# Substitutions in a minibinder for Sphingomonas YjhB

The target is YjhB, a NUDIX-family ADP-ribose pyrophosphatase from Sphingomonas, possibly one domain of it.

Target sequence: MASNRLHSNPVVASAITLALRSYLAVRTVGWFVTRPQTRGVRAIALTPAGQVILVRHSYIPGWHLPGGGQEAGETAEQAVLRELREEAGMVSHGAVRVLGTLQHRPNFRRDTVTIALVEQVSFAFRPSLEIVEARAFDLDALPADVTTGTVRRLAEWRERRPVATDW

Starting binder: SEAEMRREMAELVLYYLAALGRMGEKWFRLPPDNGGMSEAALRDHFIRVMRRLVAQLARRLEAIRRRYAQ

The two are predicted to dock like this:
């Protein structure tokens, strides 16, 4: 007999919830005060068939463009390729081209996001704790719960418009 | 052996902690754009997922313990 299943204990579950809420609140207050600059990237990754690769995170709903933070010392192209390998299981790719950079201020941070096109992507997805699904979609049959930011970036690229200045 | 069990458990804990850390950094970096969910709803969803992963880790650690108890 298990003497104590800590993860199912209501007191323990409540304590974990409080700790996570406190952590999020402290981080948010710190950002409100400091307003740091951060850099990120998002990929419009196309298969050879012209389908776009989207990912579904475990912790935020919807289908998103693959991406994440740009690390110190990385170019935007390097960050995009790294994120595609990590999130989608990218195996090979063709041309990489920066489409533009836009701004957005999540949680009081000054975040810039660089959008890059990556062509001829092949991938072998493996689920992780972070990413539960990666799939290629026809551009004319995007999933119903694709995020509006994803739709806007794809429309800009498809219509040969400059990337917007704001997310 | 007990040493083998402890090493296996430690590796699993570290794997989860690394993933939780990456999720935290990415969550704070992602645009809050999901077509209608409030910021509060997104935060609650994030917390639910984190709790689920902690519970999953606990179950996997117990499975390791049982395997070595034979």
């Amino acid at each position: 007999m298990a003497s104590n299943r800590l993860h199912s204990n209501p007191v323990v579950a409540s304590a974990i919830t409080l700790a996570l809420r406190s952590y999020l609140a402290v981080r948010t207050v710190g950002w409100f005060v400091t307003r740091p600059q951060t850099r990120g990237v998002r990929a419009i990754a196309l298969t050879p068939a012209g389908q776009v690769i989207l990912v579904r995170h475990s912790y935020i709903p919807g289908w998103h463009l693959p991406g994440g933070g740009q690390e110190a010392g990385e170019t935007a192209e390097q960050a995009v390729l790294r994120e595609l390998r990590e999130e989608a299981g990218m195996v090979s790719h063709g041309a990489v081209r920066v489409l533009g950079t836009l701004q957005h201020r999540p949680n009081f941070r000054r975040d810039t996001v660089t959008i890059a096109l990556v062509e001829q992507v092949s991938f072998a997805f493996r689920p992780s704790l972070e990413i539960v699904e990666a799939r290629a979609f026809d551009l004319d049959a995007l999933p119903a719960d694709v995020t509006t930011g994803t739709v806007r970036r794809l429309a800009e690229w498809r219509e040969r418009r400059p990337v917007a200045t704001d997310w | 052996s007990e040493a083998e069990m402890r090493r296996e458990m430690a590796e699993l804990v570290l794997y989860y902690l690394a993933a939780l850390g990456r999720m935290g950094e990415k969550w704070f970096r992602l645009p809050p754009d999901n077509g209608g969910m409030s910021e509060a709803a997104l935060r609650d969803h994030f917390i639910r997922v984190m709790r689920r992963l902690v519970a999953q880790l606990a179950r996997r650690l117990e499975a390791i313990r049982r395997r070595y108890a034979q």

All structures and binding effects here are computed, and none has been measured.

## Trial 1: F28Y

What does a hydroxyl add to Phe28, in the binder's first helix?

Result: Predicted affinity holds steady. Tyrosine keeps the contact with the target's Trp31 and the backbone hydrogen bond to Arg109, but trades Leu24 and Arg27 for packing against Arg109. The starting design remains the reference, the best so far.

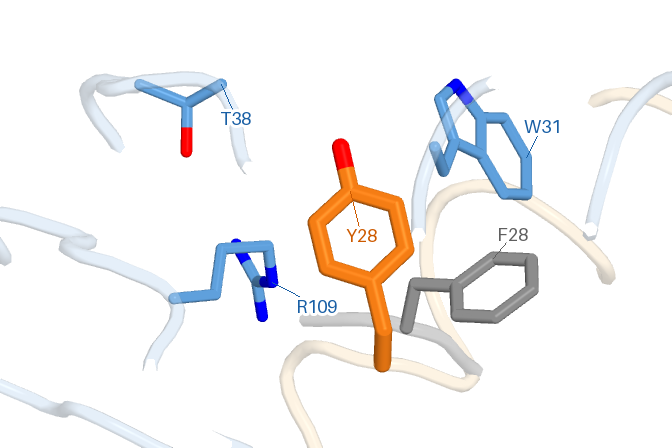
F28Y near target Trp31, Thr38 and Arg109, with the old side chain gray, the new one orange and target residues blue. Dashes in these pictures mark polar contacts in a single prediction; only those that persist from model to model count as bonds in the text.

## Trial 2: P31M and E62D

What follows from replacing a loop proline and shortening an acid in the second helix?

Result: The pair ranks better and becomes the reference. Met31 gives up proline's contacts with target His104 and Trp167, and both new residues only graze the target. Nearby, binder Leu30 gains target His57 and His64, and binder Pro32 gains Pro106. A more flexible loop may let these neighbors settle, though neither substitution is isolated.

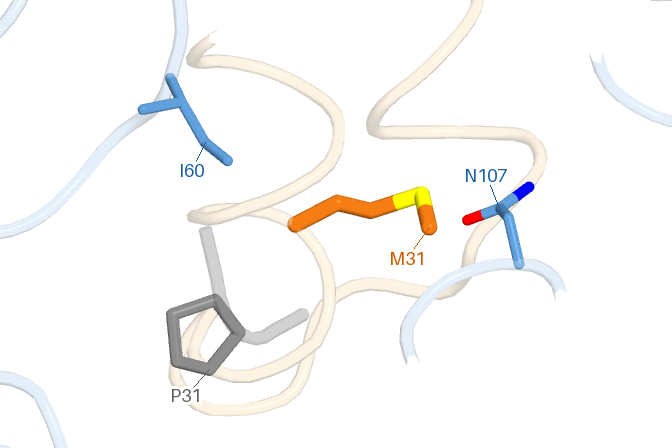
P31M beside target Ile60 and Asn107.

## Trial 3: R22K, L30M and M31L

How do three conservative swaps in the first helix and loop fare?

Result: They are predicted to weaken binding and are dropped. Lys22 pairs with target Glu86 instead of Glu130, Met30 loses leucine's contact with target Tyr59, and Leu31 stays peripheral. Even similar side chains can change partners.

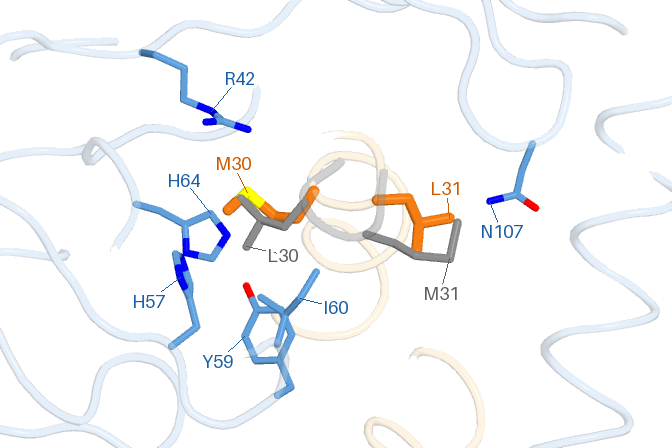
L30M and M31L near target His57, Tyr59, Ile60, His64 and Asn107.

## Trial 4: W27L, F28P and P32D

What if two first-helix aromatics go and the loop gains an acid?

Result: The design ranks about the same, so the reference stays. Leu27 keeps only Tyr59 of tryptophan's three target partners, and Pro28 leaves target Leu24 and Arg27 while reaching Pro106. Asp32 hydrogen-bonds to target His104, and binder Asp33 gains a salt bridge to Arg42. New polar contacts may offset lost packing.

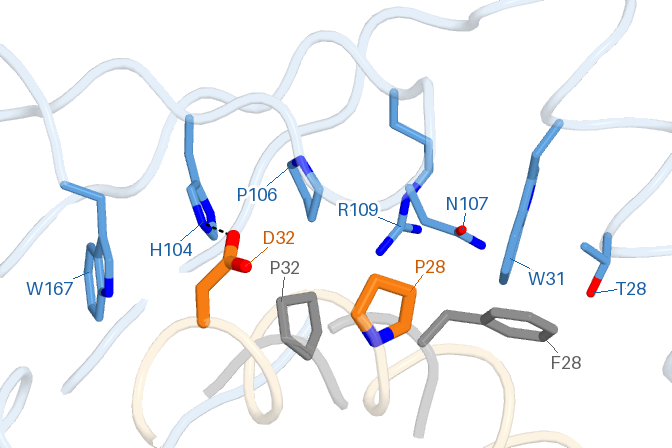
F28P and P32D near target Trp31, His104, Pro106 and Asn107.

## Trial 5: E25R, F28P and D62E

What about a charge reversal and a proline in the first helix, with a longer acid in the second?

Result: The set is computed to be neutral and is not kept. Arg25 forfeits glutamate's salt bridges to target Arg27 and Arg109, Pro28 touches only target Trp31, and Glu62 has no steady partner. A new backbone hydrogen bond from binder Gly24 to target Arg27 may partly compensate.

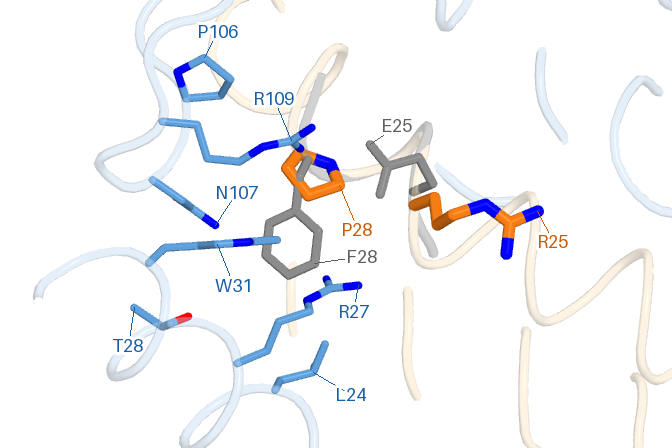
F28P and E25R near target Arg27, Trp31 and Arg109.

## Trial 6: R51E and D62E

Does a more acidic second helix matter?

Result: Predicted affinity is essentially unchanged, and the reference stands. Glu51 loses arginine's hydrogen bond to target Thr17, and Glu62 stays marginal. The binder shifts, losing its Glu25 salt bridges but meeting target Tyr23 and Phe32, so a similar outcome hides a different fit.

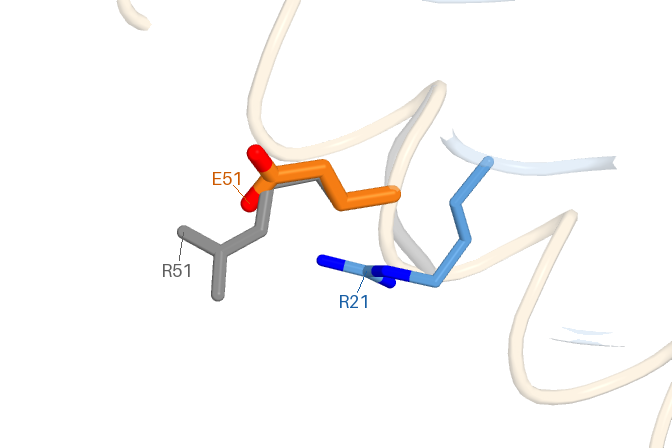
R51E beside target Arg21.

## Trial 7: P32D, H45Y and L53K

How does a loop aspartate combine with tyrosine and lysine in the second helix?

Result: The combination is computed to be favorable and becomes the reference. Asp32 hydrogen-bonds to target His104. Tyr45 extends histidine's contact with target Tyr59 to Ile60 and Pro61, plausibly because its larger ring covers more of that nonpolar loop. Lys53 lies along target Leu129 and hydrogen-bonds to its backbone, which leucine's side chain cannot do. Any of the three could contribute.

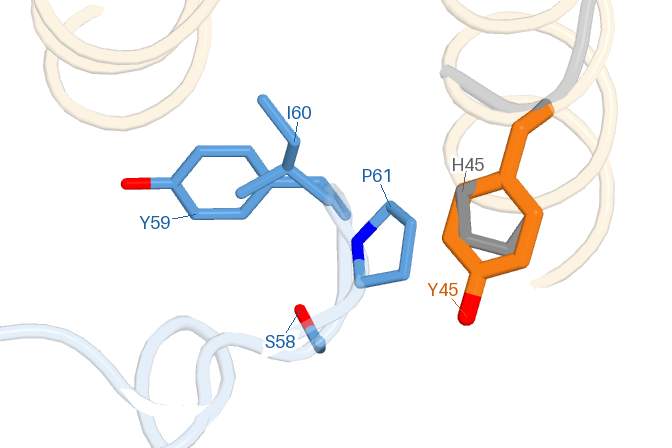
H45Y beside target Ser58, Tyr59, Ile60 and Pro61.

## Trial 8: L30M, D32N and L42I

Are close analogues interchangeable in the loop and its flanking helices?

Result: By the model, this variant is less likely to bind, and it is discarded. Met30 keeps leucine's partners, but Asn32 loses the hydrogen bond to target His104 and Ile42 loses target Pro61. The missing charge or the altered branching could be responsible.

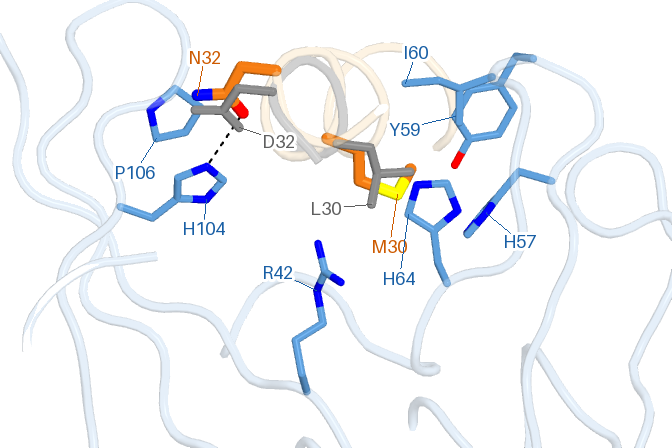
L30M and D32N near target His57, Tyr59, His64 and His104.

## Trial 9: F28P

What does proline do alone, late in the first helix?

Result: Predicted affinity rises, making this the reference. Pro28 leaves target Leu24, Arg27 and Trp31 and rests against Pro106 and Asn107. Binder Gly24 and Glu25 gain backbone hydrogen bonds to target Arg27 and Arg109. The compact ring may seat the helix end more closely. Trials 4 and 5 included it without a net gain, so its value seems to depend on the surrounding sequence.

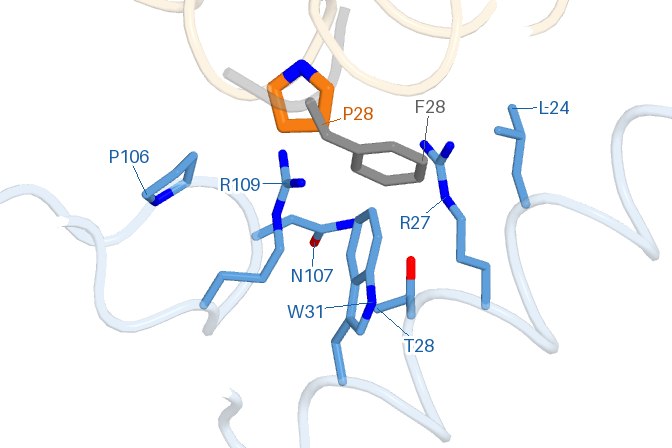
F28P near target Arg27, Trp31, Pro106, Asn107 and Arg109.

## Trial 10: E25R and N34S

How does reversing the first-helix charge fare alongside a smaller loop residue?

Result: The pair ranks worse and is dropped. Ser34 preserves asparagine's contacts with target Ile60 and Pro61. Arg25 keeps the backbone hydrogen bond to target Arg109 but loses the salt bridge. Like charges may be the problem, although trial 5 tolerated this reversal in another setting.

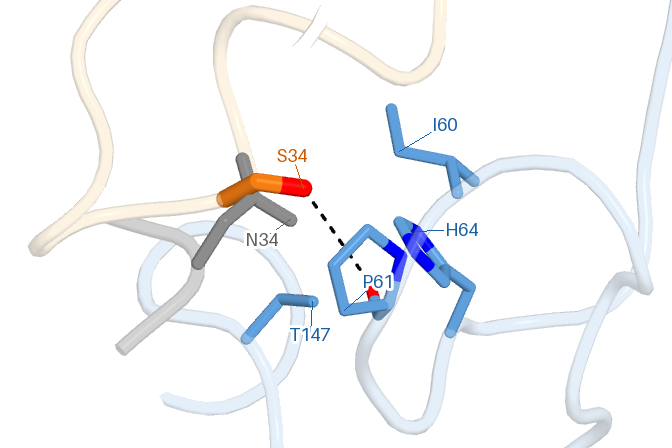
N34S near target Ile60, Pro61, His64 and Thr147.

## Trial 11: A58G

Does one methyl group in the second helix count?

Result: Removing it makes little difference to predicted binding. Alanine rests against target His7 while glycine only brushes it, suggesting a minor contact. The reference keeps Ala58.

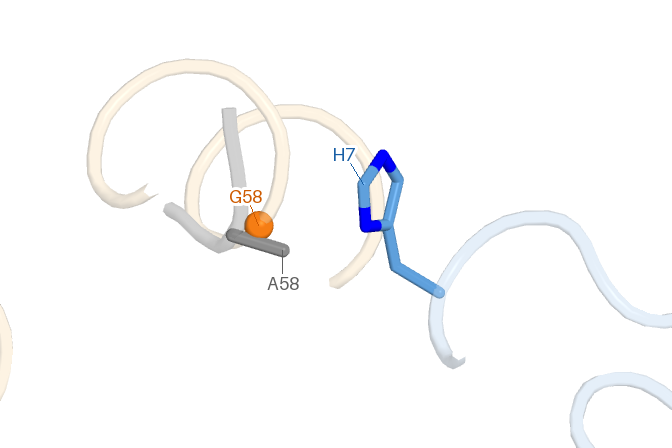
A58G beside target His7.

## Trial 12: M23F, F46W and M50K

Can the two helices take larger rings and a charge?

Result: Predicted affinity falls sharply, and the model finds no reliable placement. In the reference, which stays, Met23 meets target Tyr59 and Glu130, Phe46 meets Leu24 and Tyr59, and Met50 meets Leu20. Crowding or a charge against nonpolar surface are plausible causes, but there are no dependable new contacts to check.

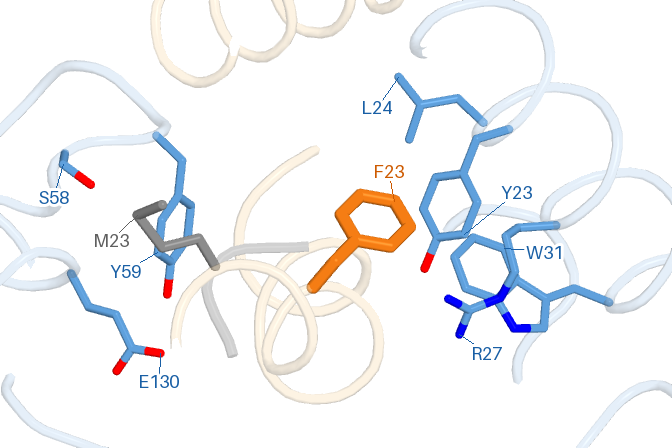
M23F with target Leu24, Tyr59 and Glu130.

## Trial 13: D62E

What does restoring this second-helix glutamate do by itself?

Result: The change is computed to be neutral, and Asp62 stays. Glutamate reaches target Asn4, which aspartate only skims. This hints that P31M mattered more in trial 2, though the background has since changed.

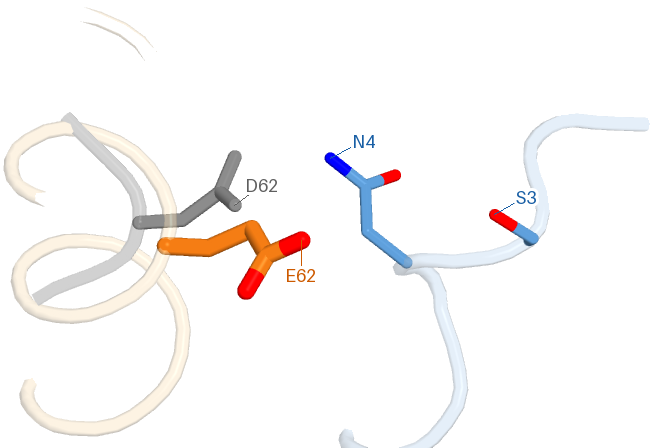
D62E beside target Ser3 and Asn4.

## Trial 14: E25D, L42F and M50I

What about a shorter acid in the first helix and reshaped hydrophobic residues in the second?

Result: The design ranks far worse and is discarded. Asp25 loses the salt bridge to target Arg109, perhaps for lack of reach. Phe42 moves from target Pro61 to Ile60, while Ile50 still meets Leu20. Binder Pro28 also loses target Pro106 and Asn107, and no single substitution can be blamed.

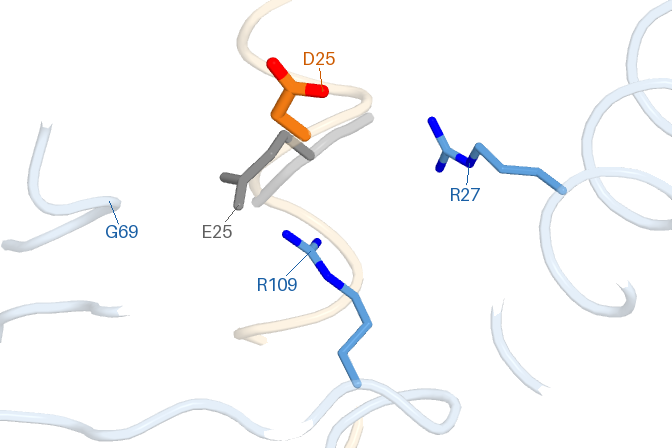
E25D near target Arg27, Gly69 and Arg109.

## Trial 15: D32P and K53L

What happens when these loop and second-helix positions return to their starting residues?

Result: The reversal is computed to be unfavorable, so both stay as they were. Asp32, which now touches target Thr147 and hydrogen-bonds to Gly149's backbone, gives way to a proline against His104 and Pro106. Leu53 loses the hydrogen bond to target Leu129's backbone. At least one of these polar side chains appears useful.

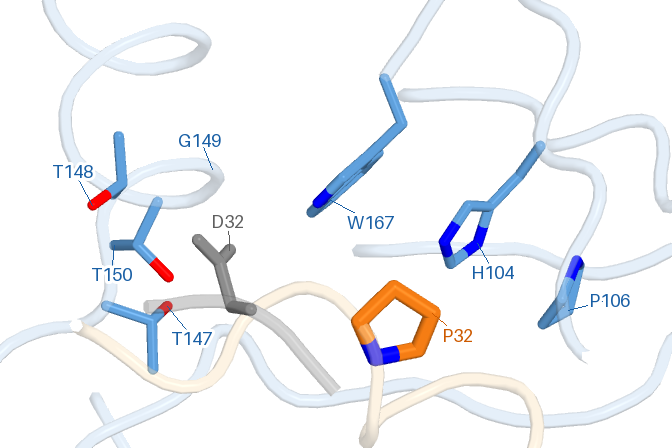
D32P near target His104, Pro106, Thr147 and Gly149.

## Trial 16: E25Y, R29E and R51L

What follows from replacing three charged residues across both helices?

Result: The trio is predicted to weaken binding and is not kept. Tyr25 loses the salt bridge to target Arg109, Glu29 loses arginine's bridge to target Asp111, and Leu51 loses the hydrogen bond to target Thr17. The binder shifts, and its Lys26 parts from target Glu83 and Glu130, suggesting that these polar pairs help position it.

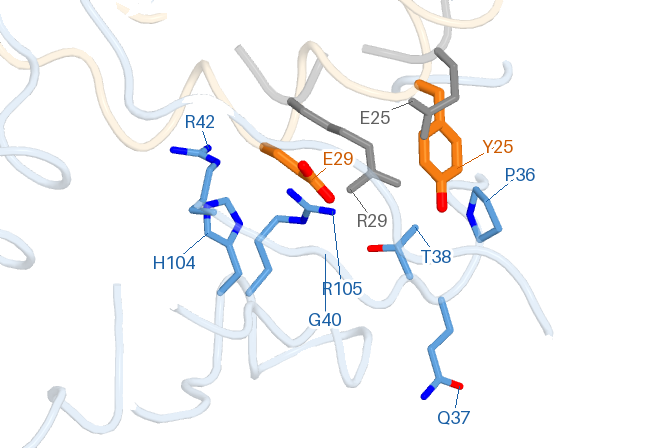
R29E and E25Y near target Pro36, Thr38, Arg42 and His104.

## What the predictions favor

The best design comes from trial 9 and ranks far better than the start, with a confidently predicted interface. It carries F28P, P31M, P32D, H45Y, L53K and E62D.

Final binder: SEAEMRREMAELVLYYLAALGRMGEKWPRLMDDNGGMSEAALRDYFIRVMRRKVAQLARRLDAIRRRYAQ

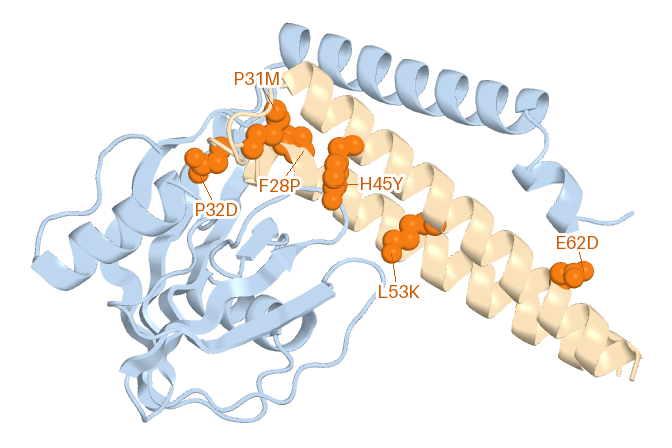
The final complex, with the target pale blue, the binder pale orange and changed side chains as orange spheres.

The predictions favor nonpolar cover for the target's Tyr59, Ile60 and Pro61, supplied by binder Met23, Trp27, Leu30, Leu42 and Tyr45. Binder Phe46, Ile47 and Met50 cover the target's helix around Leu20 and Leu24, and a compact Pro28 suits target Pro106 and Asn107.

Around this packing, the model favors matched charges: binder Arg22 and Lys26 at target Glu130, Lys26 also at Glu83 and Glu87, Glu25 at Arg109, and Arg29 at Asp111. Binder Asp32 and Lys53 add hydrogen bonds to the target's backbone.

Binder positions 58 and 62 look tolerant. The changes to avoid, judging from combined substitutions, are stripping those polar pairs and adding bulk or charge to the nonpolar contacts at binder positions 23, 42, 46 and 50.